Substitutions in a minibinder against a histidine phosphatase family protein

The target is a histidine phosphatase family protein from Hyphomicrobiales.

Target sequence: MSRLLLFRHAKSSWTETALTDFDRPLAQRGLRAAPMMGQYMQANDLLPDRILCSSALRTRETLAAILPFMRKDMTIELLREIYDALDDDYRDIIAAHAGQAETLMVIGHNPVIHDTALALVCDGDPGALQHLREGFPTAALAVIEFKAPTAGALEPGSGHLTAFIKPRELEAMLAEHGVALSQN

Starting binder sequence: MDESILEKLEEAINRLLEEYLEDNGLDDSVIPDISFEYDDGNLKITMSGNNELLTEILLQVVAQILRKINL

The predicted pose of the binder on its target:
Amino acid sequence: MSRLLLFRHAKSSWTETALTDFDRPLAQRGLRAAPMMGQYMQANDLLPDRILCSSALRTRETLAAILPFMRKDMTIELLREIYDALDDDYRDIIAAHAGQAETLMVIGHNPVIHDTALALVCDGDPGALQHLREGFPTAALAVIEFKAPTAGALEPGSGHLTAFIKPRELEAMLAEHGVALSQN
Amino acid sequence: MDESILEKLEEAINRLLEEYLEDNGLDDSVIPDISFEYDDGNLKITMSGNNELLTEILLQVVAQILRKINL
């Protein structure tokens, strides 16, 4: 694995239609943001060959919304342990499930997805680093690169943050330039 | 999750793909492959194929499974 994509699920609904937190769906805003992030990933060649996704509905719906823009050859794993993760990070889960993946995506939850990024990143693009320090919003994407693919690529401070993309920034770009991202 | 349900989904998806190939005169095309593995609440989906149109349809079917599956 030489590239890790950390993707927080899109905005979830506060409706009473869900019986549990696990079954909470995306809100309408989340349903609009997720496809834009998928289009961005396609346009910028940020395409995983393996996706580890939380089993929760909001993470599954986020995955479903980006899937039309993804590669044809890939593996998806819905993992309950990503939903159940406590105050630890995802590094042990990633190590157990990365397999032969070159570009791995994790679709997960705060605070654990943010803590994972903070644990792995030692340097990167200055703007991306500033955004990561500020938080990890819904539907945000962190792009982390490692110098060498190793079983130990998940060592603390082993990652270079090349990008941190927020849906609000893509929305602002679309409003300024029309529908440029939607024409791919 | 009942493992026999996953086998029925796999069969249904493969049948839909085969019907699509016949209806569109693509009988000679390489058929996209999809498999499901279910273990203790975890689901693994593996997809492969080399036909762009069938891959697009397969991804749409998988997207519906992700939205609707009861885990």

Every structure, gain, loss and neutral effect described here is a computational estimate rather than a measurement.

1. The starting binder is the initial working design, and the first variant makes the substitution A63->L in its second helix, where the alanine rests against target A64. The change is predicted to be deleterious. Leucine touches the same residue and gains no other steady partner, which suggests that the two helices sit too close here for a larger side chain to help.

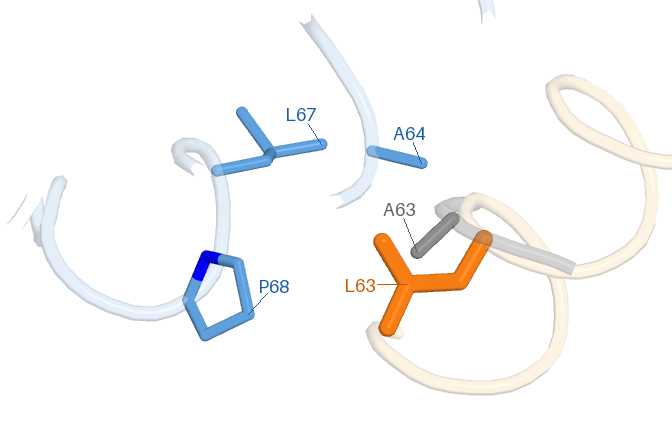
A63->L is shown with the old side chain in gray, the new one in orange, and target A64, L67 and P68 in blue. These views use one predicted model apiece and draw its polar contacts as dashes; the description keeps to bonds found in a majority of the models.

2. I69->M alters the binder's C-terminal loop, where isoleucine packs against target R60 and hydrogen bonds to it through the backbone. This variant is expected to reduce affinity, so I69 stays. Methionine keeps the hydrogen bond but loses the packing, perhaps because a flexible, unbranched chain settles less readily against the arginine.

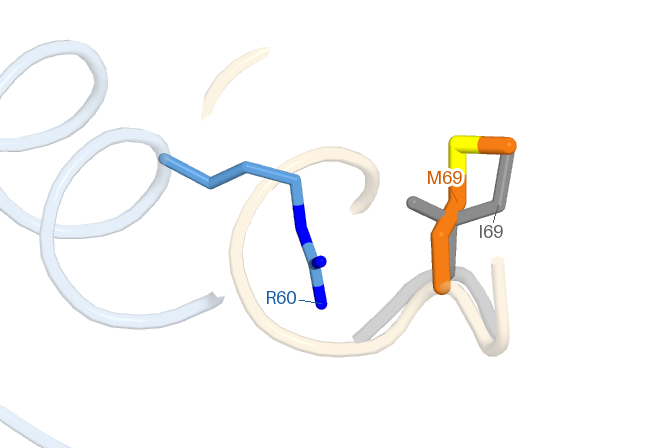
I69->M is shown beside target R60.

3. N50->S shortens a binder loop residue that only grazes target K72. The effect is predicted to be neutral, and the substitution is not kept. Serine makes no lasting contact with the target, and the asparagine probably contributes too little to be missed.

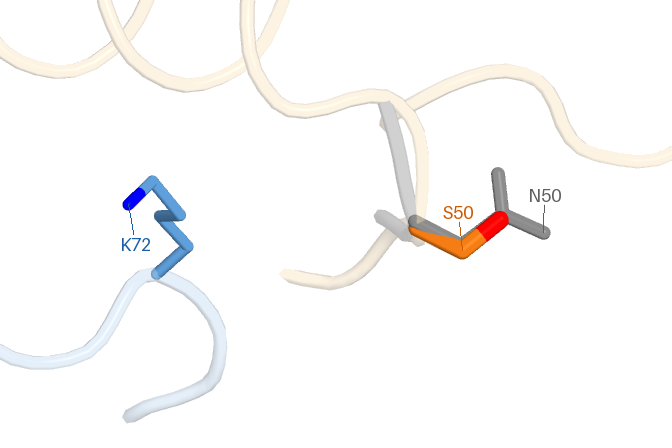
N50->S appears with target K72.

4. This variant combines L43->E, N50->L and L66->Y. In the binder's second strand, L43 pairs backbones with target L78 and packs against it, while N50 brushes target K72. L66, in the second helix, nestles against target L63, A64 and L78 and makes a backbone hydrogen bond to target R60. Together the substitutions are predicted to be strongly deleterious. The binder docks differently: E43 pairs with target R80, L50 engages target L67 and K72, and Y66 hydrogen bonds to target S55. Losing two leucines from a shared hydrophobic patch is a plausible cause, though no single substitution can be blamed.

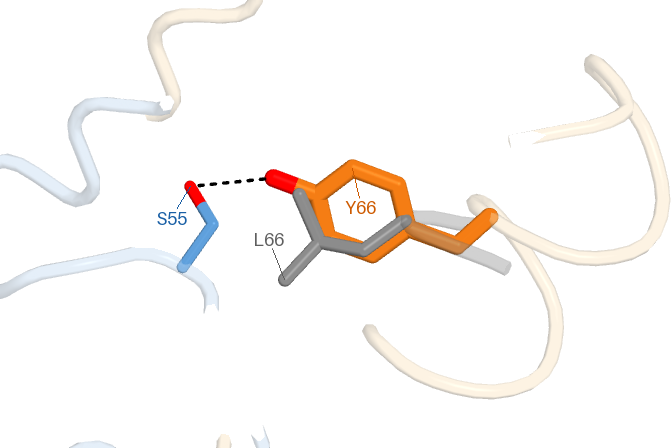
L66->Y is shown with target S55, the earlier binder overlaid on the variant's pose.

5. I45->S changes a residue in the binder's second strand whose backbone pairs with target I76. It is expected to reduce affinity sharply. Serine preserves that pairing, although binder I69 stops packing against target R60. The local contacts do not explain so large an effect. Isoleucine is hydrophobic and branched at its beta carbon, a shape that favors strands, so it may steady this edge of the binder in a way serine cannot.

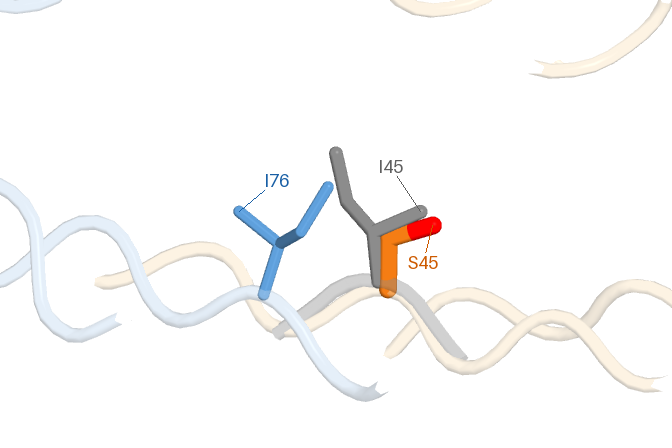
I45->S is drawn next to target I76.

6. L43->I, L66->G and L71->F replace three binder leucines that all touch target L78. L66 also contacts target R60, L63 and A64, and the terminal L71 leans on target S55 and R60. The combination is predicted to be highly deleterious. I43 retains only the backbone pairing, G66 has no stable partner, and F71 merely skims target F22 and S55. The binder shifts, and its second helix loses contacts with target L67 and K72. The likely cost is a dismantled leucine cluster, and glycine may also weaken the helix.

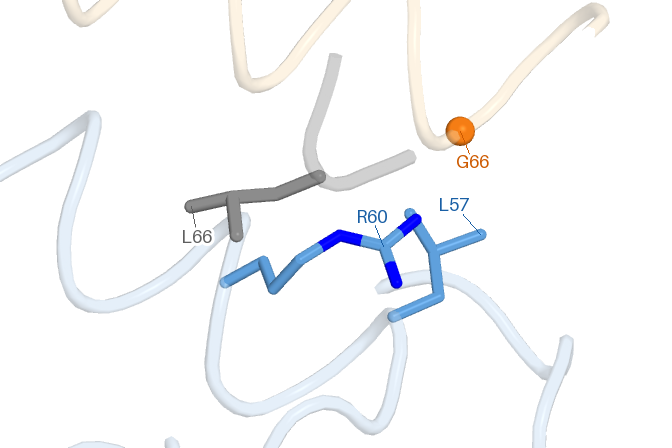
L66->G is shown with target L57 and R60, the earlier binder overlaid on the variant's pose.

7. Next come I45->T, S48->K and T55->D. Binder I45 pairs with target I76, S48 in the same strand lightly touches target K72 and D73, and T55 in the second helix packs against target K72. The set is predicted to be neutral, leaving the working design unchanged. T45 keeps the pairing, K48 grazes target D73, and D55 meets target R71. The helix gains contacts with target P68 and R71, while binder L66 and I69 lose some packing, so gains may offset losses. Threonine is beta-branched, which could explain why it is tolerated here when serine alone is not.

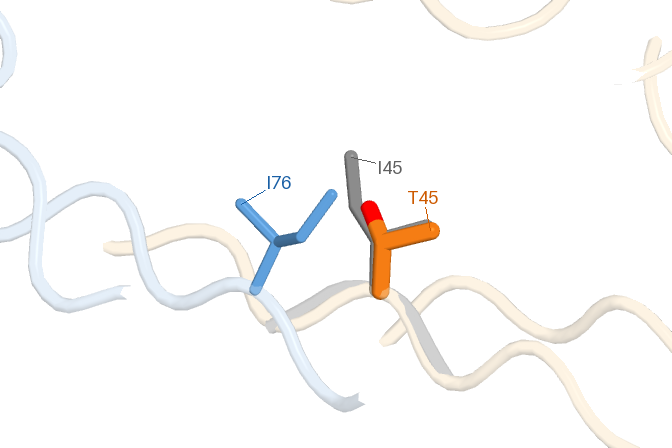
I45->T appears alongside target I76.

8. I45->R puts a long, charged side chain at the strand position paired with target I76. A large reduction in affinity is expected. The modelling cannot place this variant on the target with confidence, so its contacts cannot be interpreted. Arginine lacks beta branching, and its charge may be poorly accommodated near hydrophobic residues.

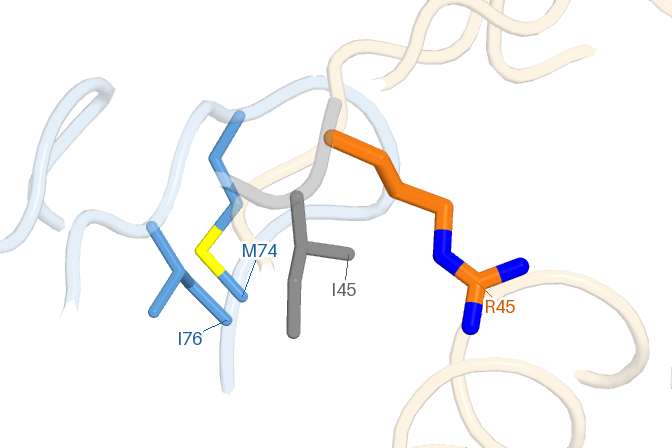
I45->R is shown with target M74 and I76, the variant overlaid on the earlier design's pose.

9. I45->F, L66->A and L71->V are made together. Binder I45 pairs with target I76, while L66 and L71 both contact target R60 and L78, among others. This variant is predicted to be deleterious. The binder adopts another arrangement, with F45 paired to target L78, the V71 backbone bonded to target R80, and A66 without a steady contact. Trimming the leucines while enlarging the strand residue may favor a different strand alignment, but the effects cannot be separated.

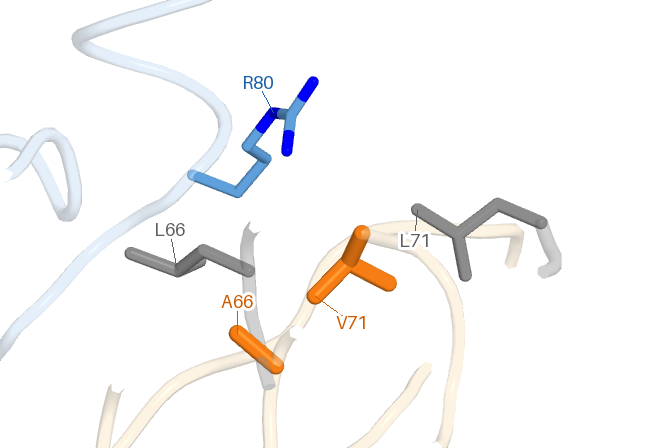
L66->A and L71->V are shown with target R80, the earlier binder overlaid on the variant's pose.

10. This variant carries N42->D, M47->L and I69->V. In the binder's second strand, N42 lies against target L79 and hydrogen bonds to the backbone of target R80, while M47 pairs with target M74 and packs against target M74 and I76. I69 contacts target R60. The combination is expected to enhance affinity and becomes the working design. D42 and V69 preserve their predecessors' contacts, and L47 keeps the pairing while packing against target D73 and M74. Binder S48 and T55 gain hydrogen bonds to target D73, and binder L59 reaches target M74. A closer fit around that target loop may be responsible, and aspartate may suit the nearby positive R80, but none of the three substitutions is tested alone.

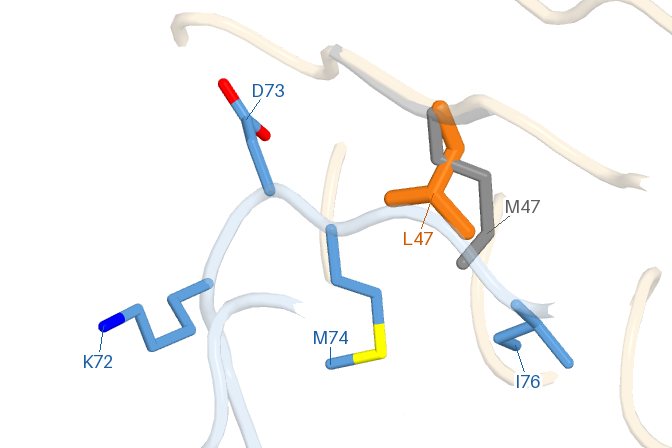
M47->L is drawn among target K72, D73, M74 and I76.

11. G49->V, L59->M and V69->E are applied to the new working design. Binder G49, in a loop, makes a backbone hydrogen bond to target D73. L59, in the second helix, sits against target L67, M70 and M74, and V69 holds target R60. The result is predicted to be deleterious. V49 adds packing against target K72 and D73, but binder S48 and T55 lose their bonds to D73. M59 no longer reaches target M70, and E69 hardly touches target R60 despite their opposite charges. Fit seems to matter more than charge at position 69, although any of these losses could contribute.

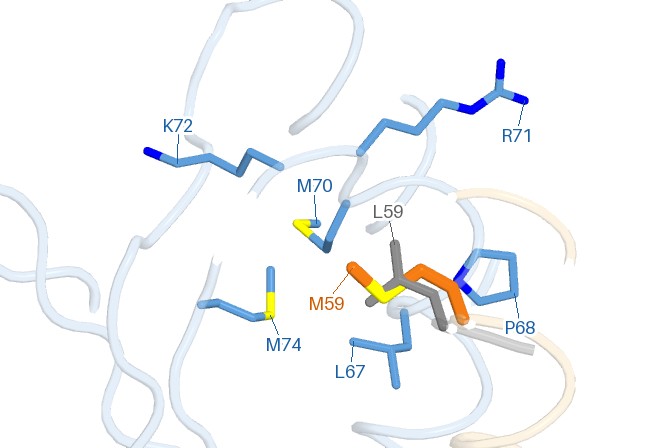
L59->M is shown with target L67, P68, M70, R71, K72 and M74.

12. D42->A, I45->L and L47->F all lie along the binder's second strand. D42 contacts target L79 and R80, I45 pairs with target I76, and L47 meets target D73 and M74. These substitutions are expected to reduce affinity greatly. A42 loses the hydrogen bond, while L45 and F47 keep their backbone pairing and F47 packs against target I76. The binder slides, breaking the bonds from its S48 and G49 to target D73. The bulky ring and the loss of beta branching at position 45 are both possible causes.

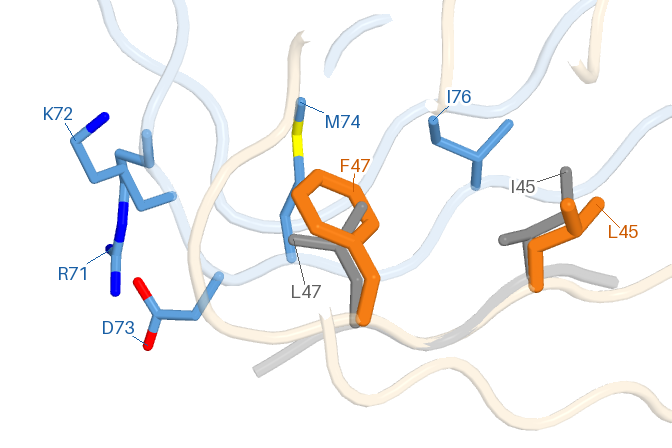
L47->F and I45->L appear with target R71, K72, D73, M74 and I76.

13. L59->W enlarges the helix residue that contacts target L67, M70 and M74. The substitution is predicted to be deleterious. Tryptophan touches target L67, M74 and I76 and hydrogen bonds to the backbone of target R71. However, binder L47 stops packing against target M74, and binder S48 and T55 lose their bonds to target D73. The large ring appears to make its contacts at its neighbors' expense.

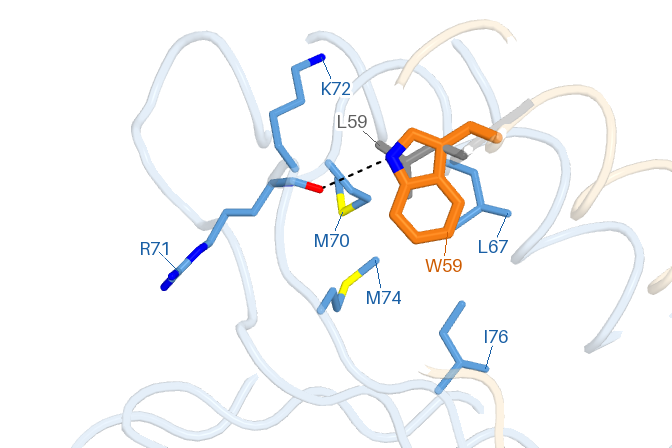
L59->W is drawn with target L67, M70, R71, K72, M74 and I76.

14. L43->W, L47->I and L59->K are combined. Binder L43 rests on target L78, L47 on target D73 and M74, and L59 on target L67, M70 and M74. The prediction is a strongly deleterious effect, and the working design stands. The binder is repositioned, with W43 only brushing target L78 and R80, I47 paired to target I76, and K59 against target A64. A charge facing a hydrophobic patch and an oversized strand residue may both disfavor the previous arrangement.

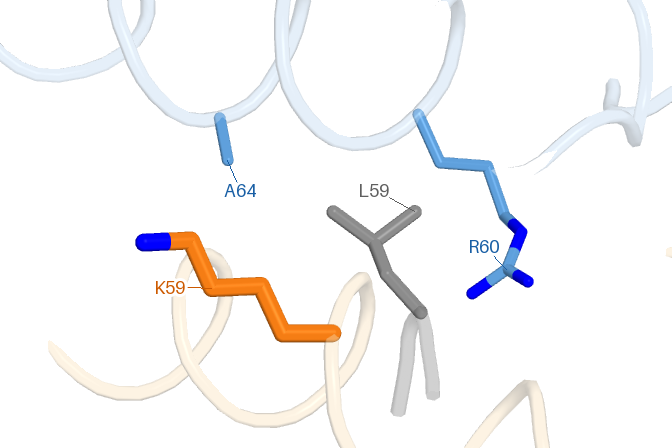
L59->K is shown with target R60 and A64, the earlier binder overlaid on the variant's pose.

15. K44->A shortens a residue in the binder's second strand that lies against target T75 and E77 and near the positively charged target R50. It is predicted to be beneficial and joins the working design. Alanine makes only glancing contact with target I76 and E77. Relief of repulsion between the lysine and target R50 probably outweighs the lost packing.

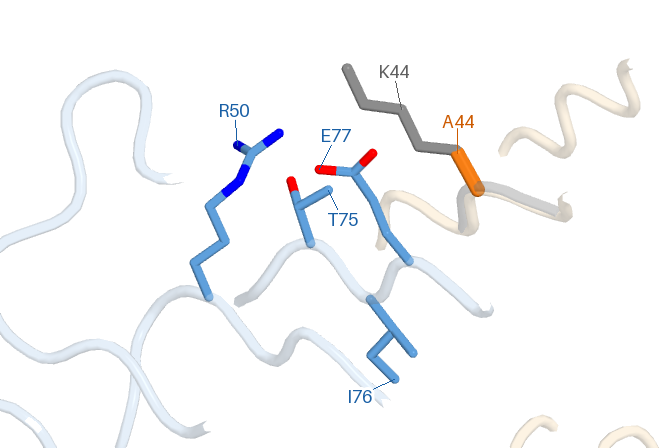
K44->A appears with target R50, T75, I76 and E77.

The best design overall carries N42->D, K44->A, M47->L and I69->V. It is expected to have higher affinity than the starting binder, and its interface is modelled with confidence.

Final binder sequence: MDESILEKLEEAINRLLEEYLEDNGLDDSVIPDISFEYDDGDLAITLSGNNELLTEILLQVVAQILRKVNL

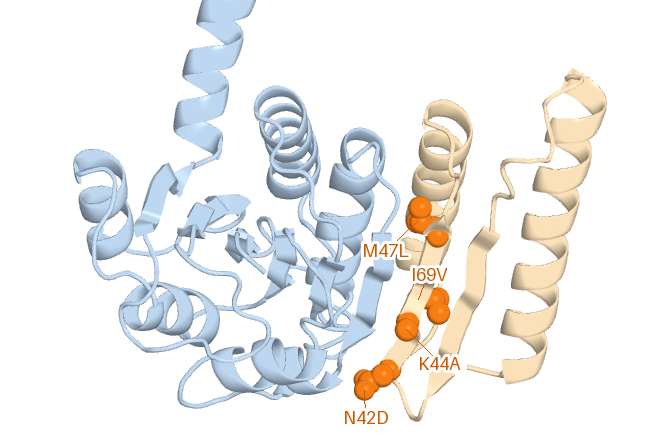
The final complex is shown with the target in pale blue, the binder in pale orange, and side chains that differ from the start as orange spheres.

The predictions favor a binder that pairs one strand with target M74, I76 and L78 and lays a helix across target L63, A64 and L67. Along the binder strand, they favor leucine at 43 and 47, a beta-branched residue at 45, a hydrogen-bonding side chain such as aspartate at 42, and alanine over lysine at 44, near target R50. In the final model, binder S48, G49, N50 and T55 hydrogen bond to target D73, and binder E52 forms a salt bridge with target R71.

In the binder's helix and tail, the preferred pattern is leucine at 59, 66 and 71, a small residue at 63, and a branched hydrophobic residue at 69 against target R60. The predictions argue against extra bulk at 59 or 63, serine or arginine at 45, and combinations that strip the leucines around target L78 or put charges into the hydrophobic contacts. Substitutions that add contacts locally while breaking the hydrogen bonds to target D73 are also disfavored.